The target was the RNase III domain of ribonuclease 3 from Spiroplasma citri: LKAFFKQYHVFIKERQYYLEALTHNSYANEHNLSYTYQRMEFLGDAILAKEISLYLFLSFPDKNEGEITNLRSKIVREGTLAELVRRMNWAPFLLLGKGEIKTKGYEKNRILADIYESMIAALYLDLG

The starting binder was a nanobody (VHH) of 122 residues: QVQLVESGGGLVQAGGSLRLSCAASGSVNSILITGWYRQAPGKQRELVAVIFFNGKIAYADSVEGRSTISSDNAKNTVYLQLSSLKPEDTAVYYCNAQTSFFARLSEAGRYWGQGTQVTVSS

Predicted structure:
């Protein structure tokens, strides 16, 4: 965890957002935490959808609504977001409970995709 | 930081083909979108094609069917194959990379190459 914040410390203002965004339910349950990444994921999903929609709207003014909706759906797929997290090497900073670690939660596409969205929310709340 | 270098432009006769290259260096794993744009004399810069980090491709309607965007991830290079070229395709072609989906965060996370001239003679 400290290594992750060192990696971003130049740009990070409020570390708690990132701790929350990296906290899986299994870890929170084991440590009796009142937060998980789920609420951050909810917010991050909306932020990501809005930014991709704005990009497509501006970049392809001649495409109709159906075409840009189809493009957006192919960009924000679970596997795609998980690949982004792997490329950014965020997975080692996940806070997972012991059982989830044993089942290699840090390799599960669903968890990694959730983390991408929650980290987007953390960055948004911290940096705007 | 991302640096982009375009190449492959030149003079070509109408009906001909060219393959443009955009080589990326620096923080290349952070690139989310690579695009080709062009700007003809006296006109505004226009999008030609984009390729997303997951391989999804989208073309501007004006060039659909006459261009192909592709990538070679091992070389960190994105290609634009232009075919059936017409004099109106004469323009400077620019490569662009974005490391963010946040369009309104403006120039942060957007990188441009220097451009490569394509001239199509009749």
């Amino acid at each position: 965890l400290k290594a992750f914040f060192k990696q971003y410390h130049v740009f990070i203002k409020e570390r708690q957002y990132y701790l929350e965004a990296l906290t899986h339910n299994s870890y929170a349950n084991e440590h009796n935490l009142s937060y998980t990444y789920q609420r951050m994921e909810f917010l991050g999903d909306a932020i990501l959808a809005k930014e991709i929609s704005l990009y497509l709207f501006l970049s392809f003014p001649d495409k109709n609504e159906g075409e840009i909706t189809n493009l957006r759906s192919k960009i924000v797929r679970e596997g795609t977001l998980a690949e982004l997290v792997r490329r950014m090497n965020w997975a080692p900073f996940l806070l997972l409970g012991k059982g989830e670690i044993k089942t290699k939660g840090y390799e599960k596409n669903r968890i990694l995709a959730d983390i991408y969205e929650s980290m987007i929310a953390a960055l948004y709340l911290d940096l705007g | 930081q991302v640096q982009l270098v375009e190449s492959g432009g030149g003079l070509v006769q109408a009906g001909g083909s060219l393959r443009l290259s955009c080589a990326a260096s620096g923080s290349v794993n952070s690139i989310l979108i690579t695009g080709w744009y062009r700007q003809a004399p006296g006109k505004q810069r226009e999008l030609v094609a984009v390729i997303f980090f997951n391989g999804k491709i989208a073309y501007a309607d004006s060039v659909e069917g006459r261009s192909t965007i592709s990538s070679d991830n091992a070389k960190n290079t994105v290609y634009l194959q232009l075919s059936s070229l017409k004099p109106e395709d004469t323009a400077v072609y620019y490569c662009n990379a974005q490391t963010s989906f946040f369009a309104r965060l403006s120039e942060a996370g957007r990188y441009w190459g220097q451009g490569t001239q394509v001239t199509v003679s009749s």

The site was a mostly helical surface, rich in hydrophobic side chains. With each chain numbered sequentially rather than by an antibody scheme, the binder's CDR2 set F52 against the target's Y55 and I75, F53 against its T80 and L84, and V50 and A58 against its loop residue F60. The binder's N54 hydrogen-bonded to the target's T80 and the backbone of K74, while framework residue D61 formed a salt bridge with the target's K63. I33 of CDR1 and Q98 of CDR3 also met the target's Y55, and CDR3's F101 and F102 lay along target residues that included I47, L48 and I52.

All the structures and outcomes described here were computed, so they are predictions of binding and not measurements. Each mutant was compared with its parent, the best design up to that point.

The first mutant changed R to K at position 104, in CDR3, and ranked about the same as the parent. The arginine had sat near the target's K50, a like charge, whereas the lysine hydrogen-bonded to the backbone of the target's G128. The mutation kept a long, positive side chain, and the new bond brought no evident benefit. The parent stayed as it was.

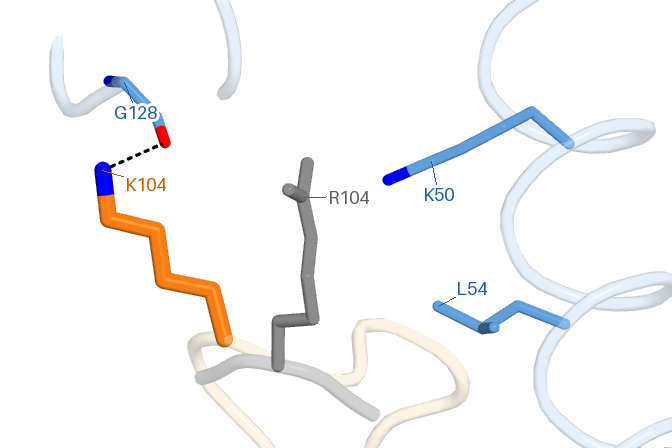
R to K at binder position 104, with the old side chain in gray, the new one in orange, and the target's K50, L54 and G128 in blue. Here and below, any dashes link polar atoms that lie close in one sampled model; the description keeps to bonds found in a majority of the models.

Changing F to V at position 53, in CDR2, improved predicted binding. The phenylalanine had rested on the target's T80 and L84, and the valine kept L84 while exchanging T80 for R87. Elsewhere the binder's S30 picked up the target's Y8, and its F102 left the target's I120. A compact, branched side chain may have fitted this helical surface more easily than a ring. This mutant became the parent.

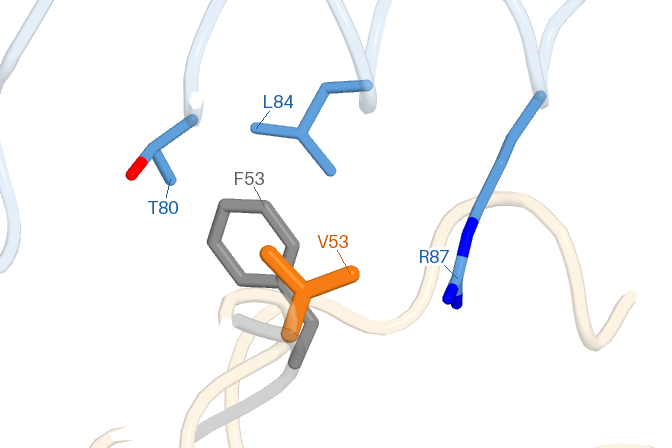
F to V at position 53, beside the target's T80, L84 and R87.

The next mutant combined V to F at position 53 with A to T at position 103, and it ranked worse. The restored ring spread across the target's T80, E83, L84 and R87, and the binder shifted on the target. In CDR3, A103 had grazed the target's Y124, while the threonine found no lasting partner. The result agreed with the earlier preference for valine at 53, although the threonine may have shared the blame. Touching more of the target did not ensure a better fit, and neither mutation was kept.

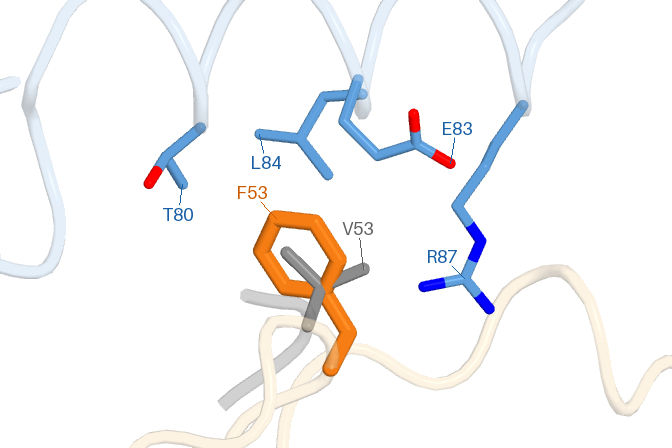
V to F at position 53, with the target's T80, E83, L84 and R87.

With I to Q at position 33, in CDR1, predicted binding was greatly reduced. The isoleucine had leaned on the target's Y55, but the mutant could not be placed on the target with confidence, so its contacts were unknown. One plausible reading is that a polar amide was poorly tolerated beside that ring, where it might lose water without gaining a hydrogen bond. The parent was retained.

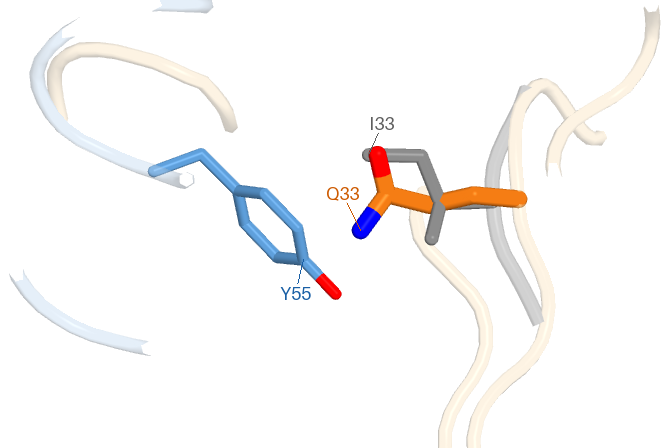
I to Q at position 33 near the target's Y55, with the mutant laid onto the parent's pose.

Pairing F to S at position 52 with A to S at position 103 gave a mutant that ranked far worse. In the parent, F52 had spanned the target's Y55 and I75, whereas A103 had only brushed its Y124. No reliable arrangement emerged for the mutant. Losing the large hydrophobic ring seemed the likelier cause, but this pair could not separate the two mutations, and both were dropped.

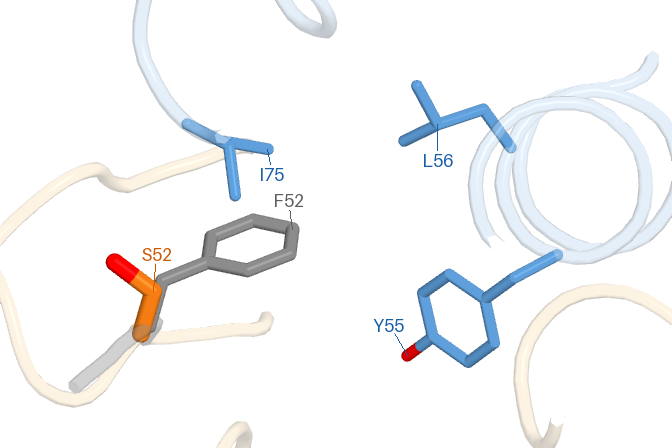
F to S at position 52, overlaid on the parent's pose, with the target's Y55, L56 and I75.

S to M at position 100, in CDR3, ranked better. The serine had touched the target's L84 and Y116, with a backbone hydrogen bond to the latter. Methionine reached the target's M88 and W90 as well as Y116, and the binder's neighboring F101 gained contact with the target's V10. A long, flexible, sulfur-containing side chain sits well among aromatic and aliphatic groups, and it probably filled space that serine had left open. M100 was carried forward.

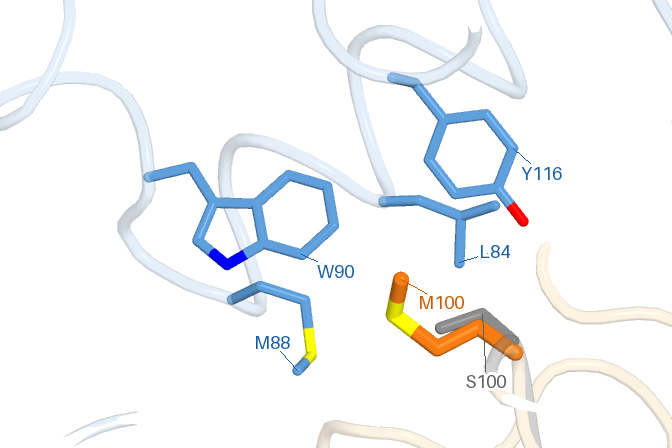
S to M at position 100, among the target's L84, M88, W90 and Y116.

Two CDR1 mutations, L to F at position 32 and I to A at position 33, together improved predicted binding. L32 had contacted the target's L84, and the phenylalanine added I52 and I75. The alanine kept only a faint touch on the target's Y55, while the binder's Q98 came against that ring and its K56 met the target's I75. Enlarging one side chain while shrinking its neighbor may have let the loop settle more snugly, though neither mutation could be credited alone. Unlike glutamine, alanine put no polar group beside Y55. Both mutations entered the parent.

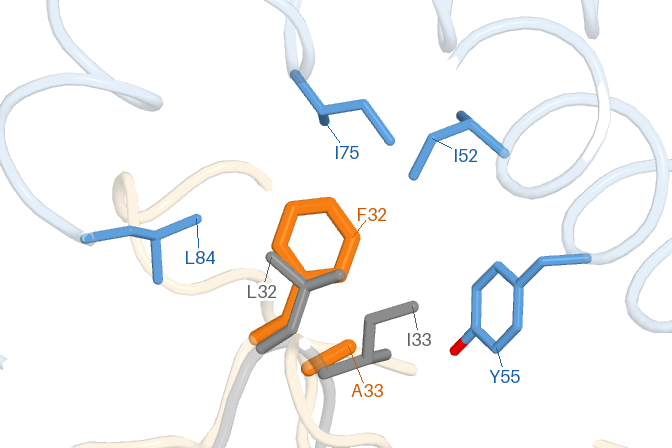
L to F at position 32 and I to A at position 33, with the target's I52, Y55, I75 and L84.

Mutating F to S at position 101, in CDR3, reduced predicted binding. By this stage the ring lay in a hydrophobic patch made of the target's F5, Y8, V10, M88 and L123, of which serine retained only M88. The binder's F102 took up contact with the target's F5 and Y8, but apparently could not make good the lost nonpolar surface. The parent kept F101.

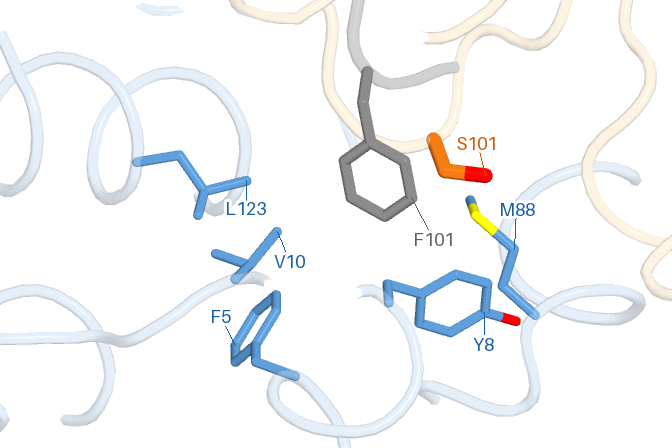
F to S at position 101, with the target's F5, Y8, V10, M88 and L123.

R to P at position 104 left predicted binding essentially unchanged. The arginine now lay against the target's L127. Proline touched that residue along with Y124 and G128, and the binder's L105 also reached L127. These added contacts did not explain the flat result, and removing the positive charge was evidently not enough in itself. The proline was not adopted.

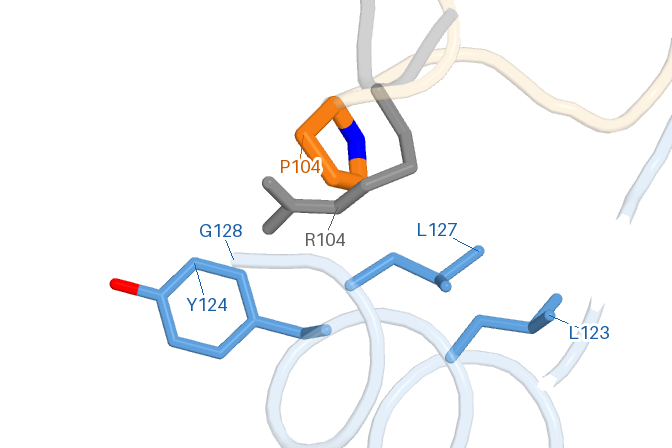
R to P at position 104, near the target's L123, Y124, L127 and G128.

A mutant with S to L at position 27, in CDR1, ranked level with the parent. Serine had already contacted the target's Y8, and leucine extended the contact to Q7. This was probably the rim of the interface, where a larger hydrophobic group next to a polar residue would bury little useful surface. S27 remained.

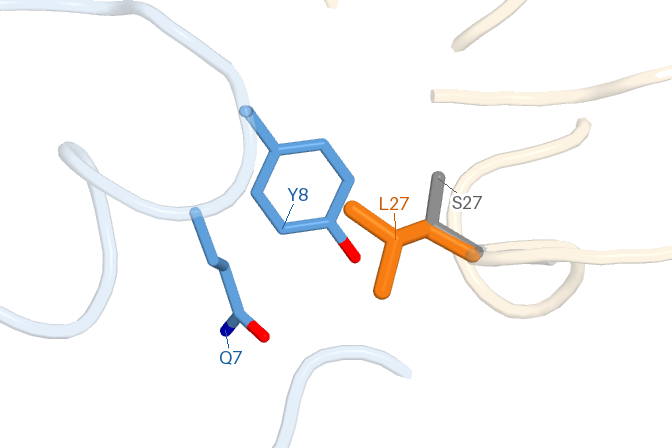
S to L at position 27, beside the target's Q7 and Y8.

Y to F at position 111, in CDR3, made no appreciable difference to the ranking. The tyrosine had only skimmed the target's Y8, and the phenylalanine made no consistent contact. With so small a role at the interface, the hydroxyl group seemed to matter little, and the parent went on with Y111.

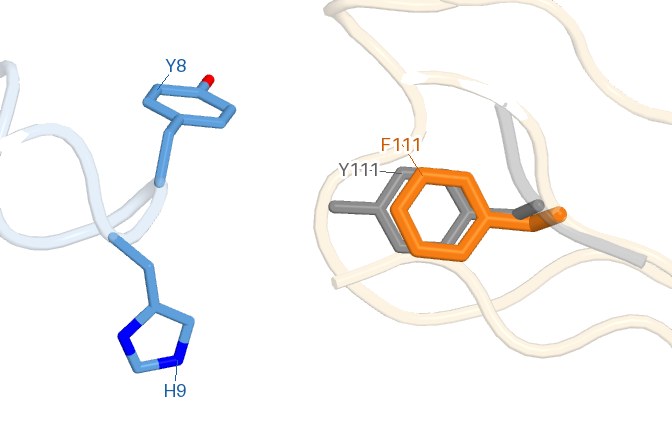
Y to F at position 111, with the target's Y8 and H9.

After A to D at position 58, in CDR2, the design ranked worse. Alanine had nestled against the target's F60 and L71. Aspartate kept F60 and formed a salt bridge with the target's K63, but lost L71. The backbone hydrogen bond from the binder's Y59 to that same lysine also disappeared, as did the contacts of binder L47 with target S59 and binder F52 with target Y55. Placing a charge in this nonpolar spot probably cost more than the salt bridge returned, and A58 stayed.

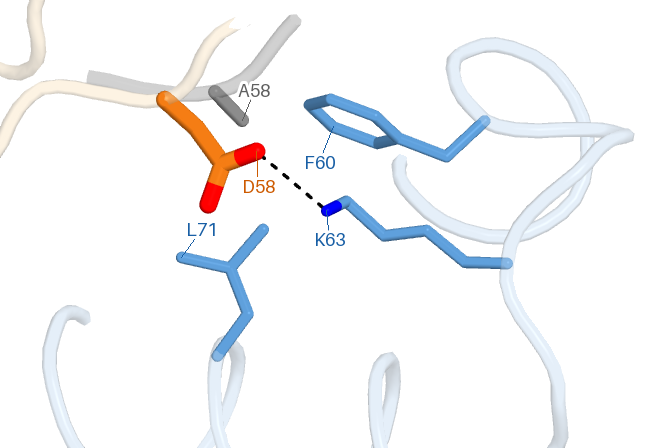
A to D at position 58, with the target's F60, K63 and L71.

R to V at position 104 improved predicted binding. Where arginine had touched the target's L127, valine settled against L123 and Y124. Since neither lysine nor proline had helped here, the gain probably depended on shape as well as on hydrophobicity. The short, branched valine reached L123, as proline had not, and did so without proline's constraint on the backbone. This mutant replaced the parent.

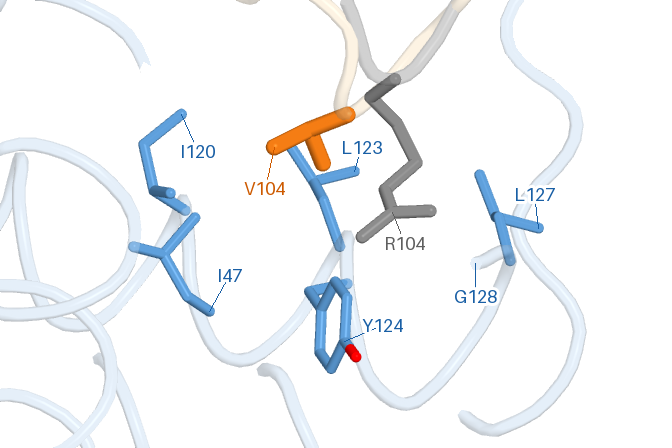
R to V at position 104, with target residues including L123, Y124 and L127.

The mutant carrying V to W at position 50, in CDR2, ranked far worse. Valine had sat against the target's F60, whereas tryptophan met Y55 instead. The binder's Q98 lost its own contact with that tyrosine, and its K56 came away from the target's I75. The bulky indole most likely crowded a region that was already closely fitted, and the mutation was discarded.

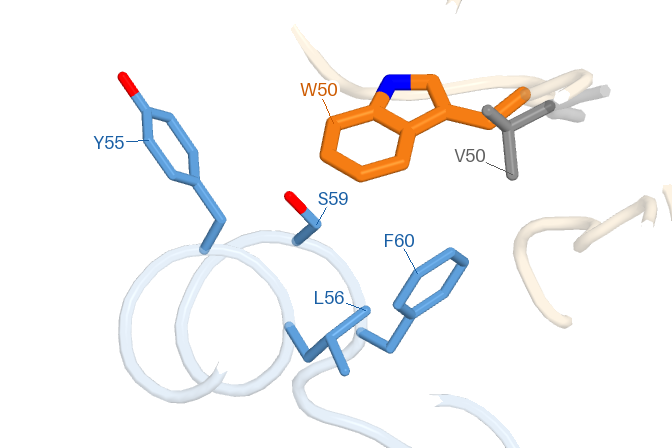
V to W at position 50, with the target's Y55, L56, S59 and F60.

F to I at position 52 sharply reduced predicted binding. Isoleucine held on to the target's I75 but not Y55, and the binder's K56 again lost the target's I75. Hydrophobic character alone therefore seemed insufficient, and the position probably needed the reach and flat face of a ring to engage both target residues. F52 was retained.

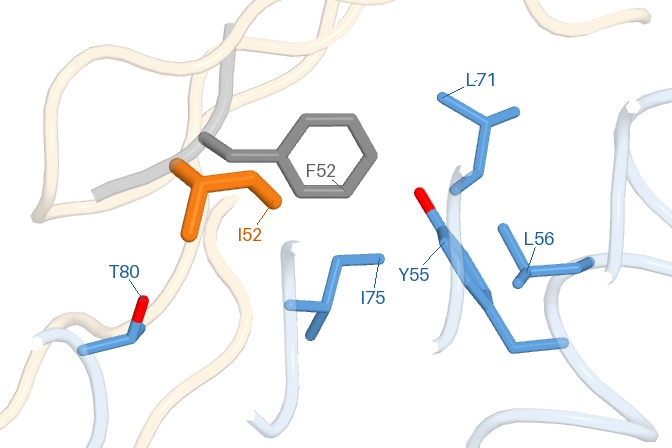
F to I at position 52, among the target's Y55, L56, L71, I75 and T80.

With F to A at position 52, the mutant ranked far below the parent. Alanine kept no stable contact with the target, giving up both Y55 and I75, and the binder moved. Its V53 lost the target's R87, and its M100 lost the target's L84 and M88. That these losses extended into CDR3 suggested that F52 helped to seat the whole binder. The parent was left unaltered.

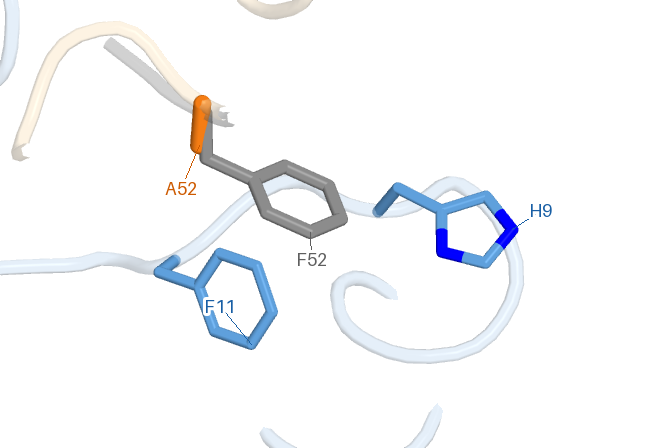
F to A at position 52, with the parent laid onto the mutant's pose and the target's H9 and F11 drawn.

Changing F to H at position 52 greatly reduced predicted binding. No trustworthy placement was found, so there were no new contacts to compare with those of phenylalanine on the target's Y55 and I75. Histidine is aromatic but smaller and much more polar, which suggested that a ring alone was also insufficient. The mutation was not kept.

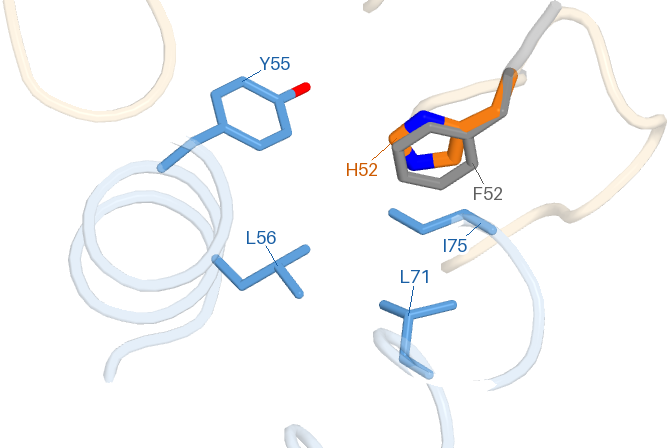
F to H at position 52, superimposed on the parent's pose, with the target's Y55, L56, L71 and I75.

The best design overall was the parent that arose from R to V at position 104. It also carried L to F at position 32, I to A at position 33, F to V at position 53 and S to M at position 100. It ranked far better than the starting nanobody, and its interface was predicted with confidence.

Its sequence was: QVQLVESGGGLVQAGGSLRLSCAASGSVNSIFATGWYRQAPGKQRELVAVIFVNGKIAYADSVEGRSTISSDNAKNTVYLQLSSLKPEDTAVYYCNAQTMFFAVLSEAGRYWGQGTQVTVSS

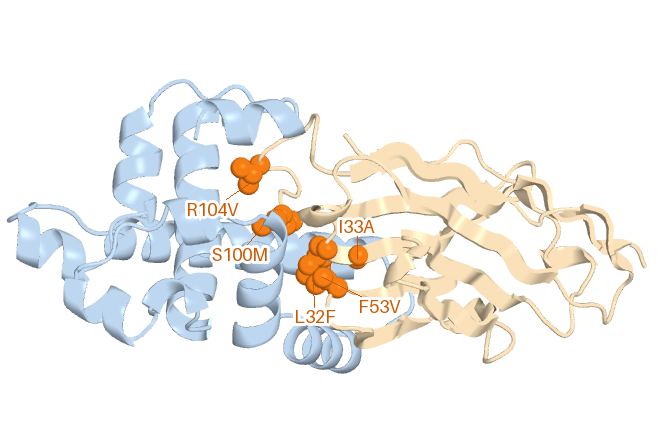
The whole final complex, with the target in pale blue, the binder in pale orange, and the side chains that differ from the start as orange spheres.

Against this target, the predictions favored hydrophobic side chains sized to their surroundings. The clearest requirement was phenylalanine at binder position 52, across the target's Y55 and I75. In CDR3 they favored methionine at 100 against the target's M88, W90 and Y116, phenylalanine at 101 near its M88 and L123, and valine at 104 against its L123 and Y124. CDR2 did best with compact nonpolar residues around F52, namely valine at 50 and 53 and alanine at 58, while CDR1 benefited from F32 and A33 as a pair. The polar contacts of the binder's N54, Y59 and D61 were present at both start and finish, but those residues were never mutated, so their worth was untested.

The predictions disfavored smaller or more polar replacements at binder positions 52 and 101, tryptophan's bulk at 50, glutamine at 33, and a negative charge at 58, even one that made a salt bridge. The mutations at 27 and 111, near the target's Y8, offered no clear gain. Added contact tended to help when it fitted a nonpolar patch without dislodging its neighbors.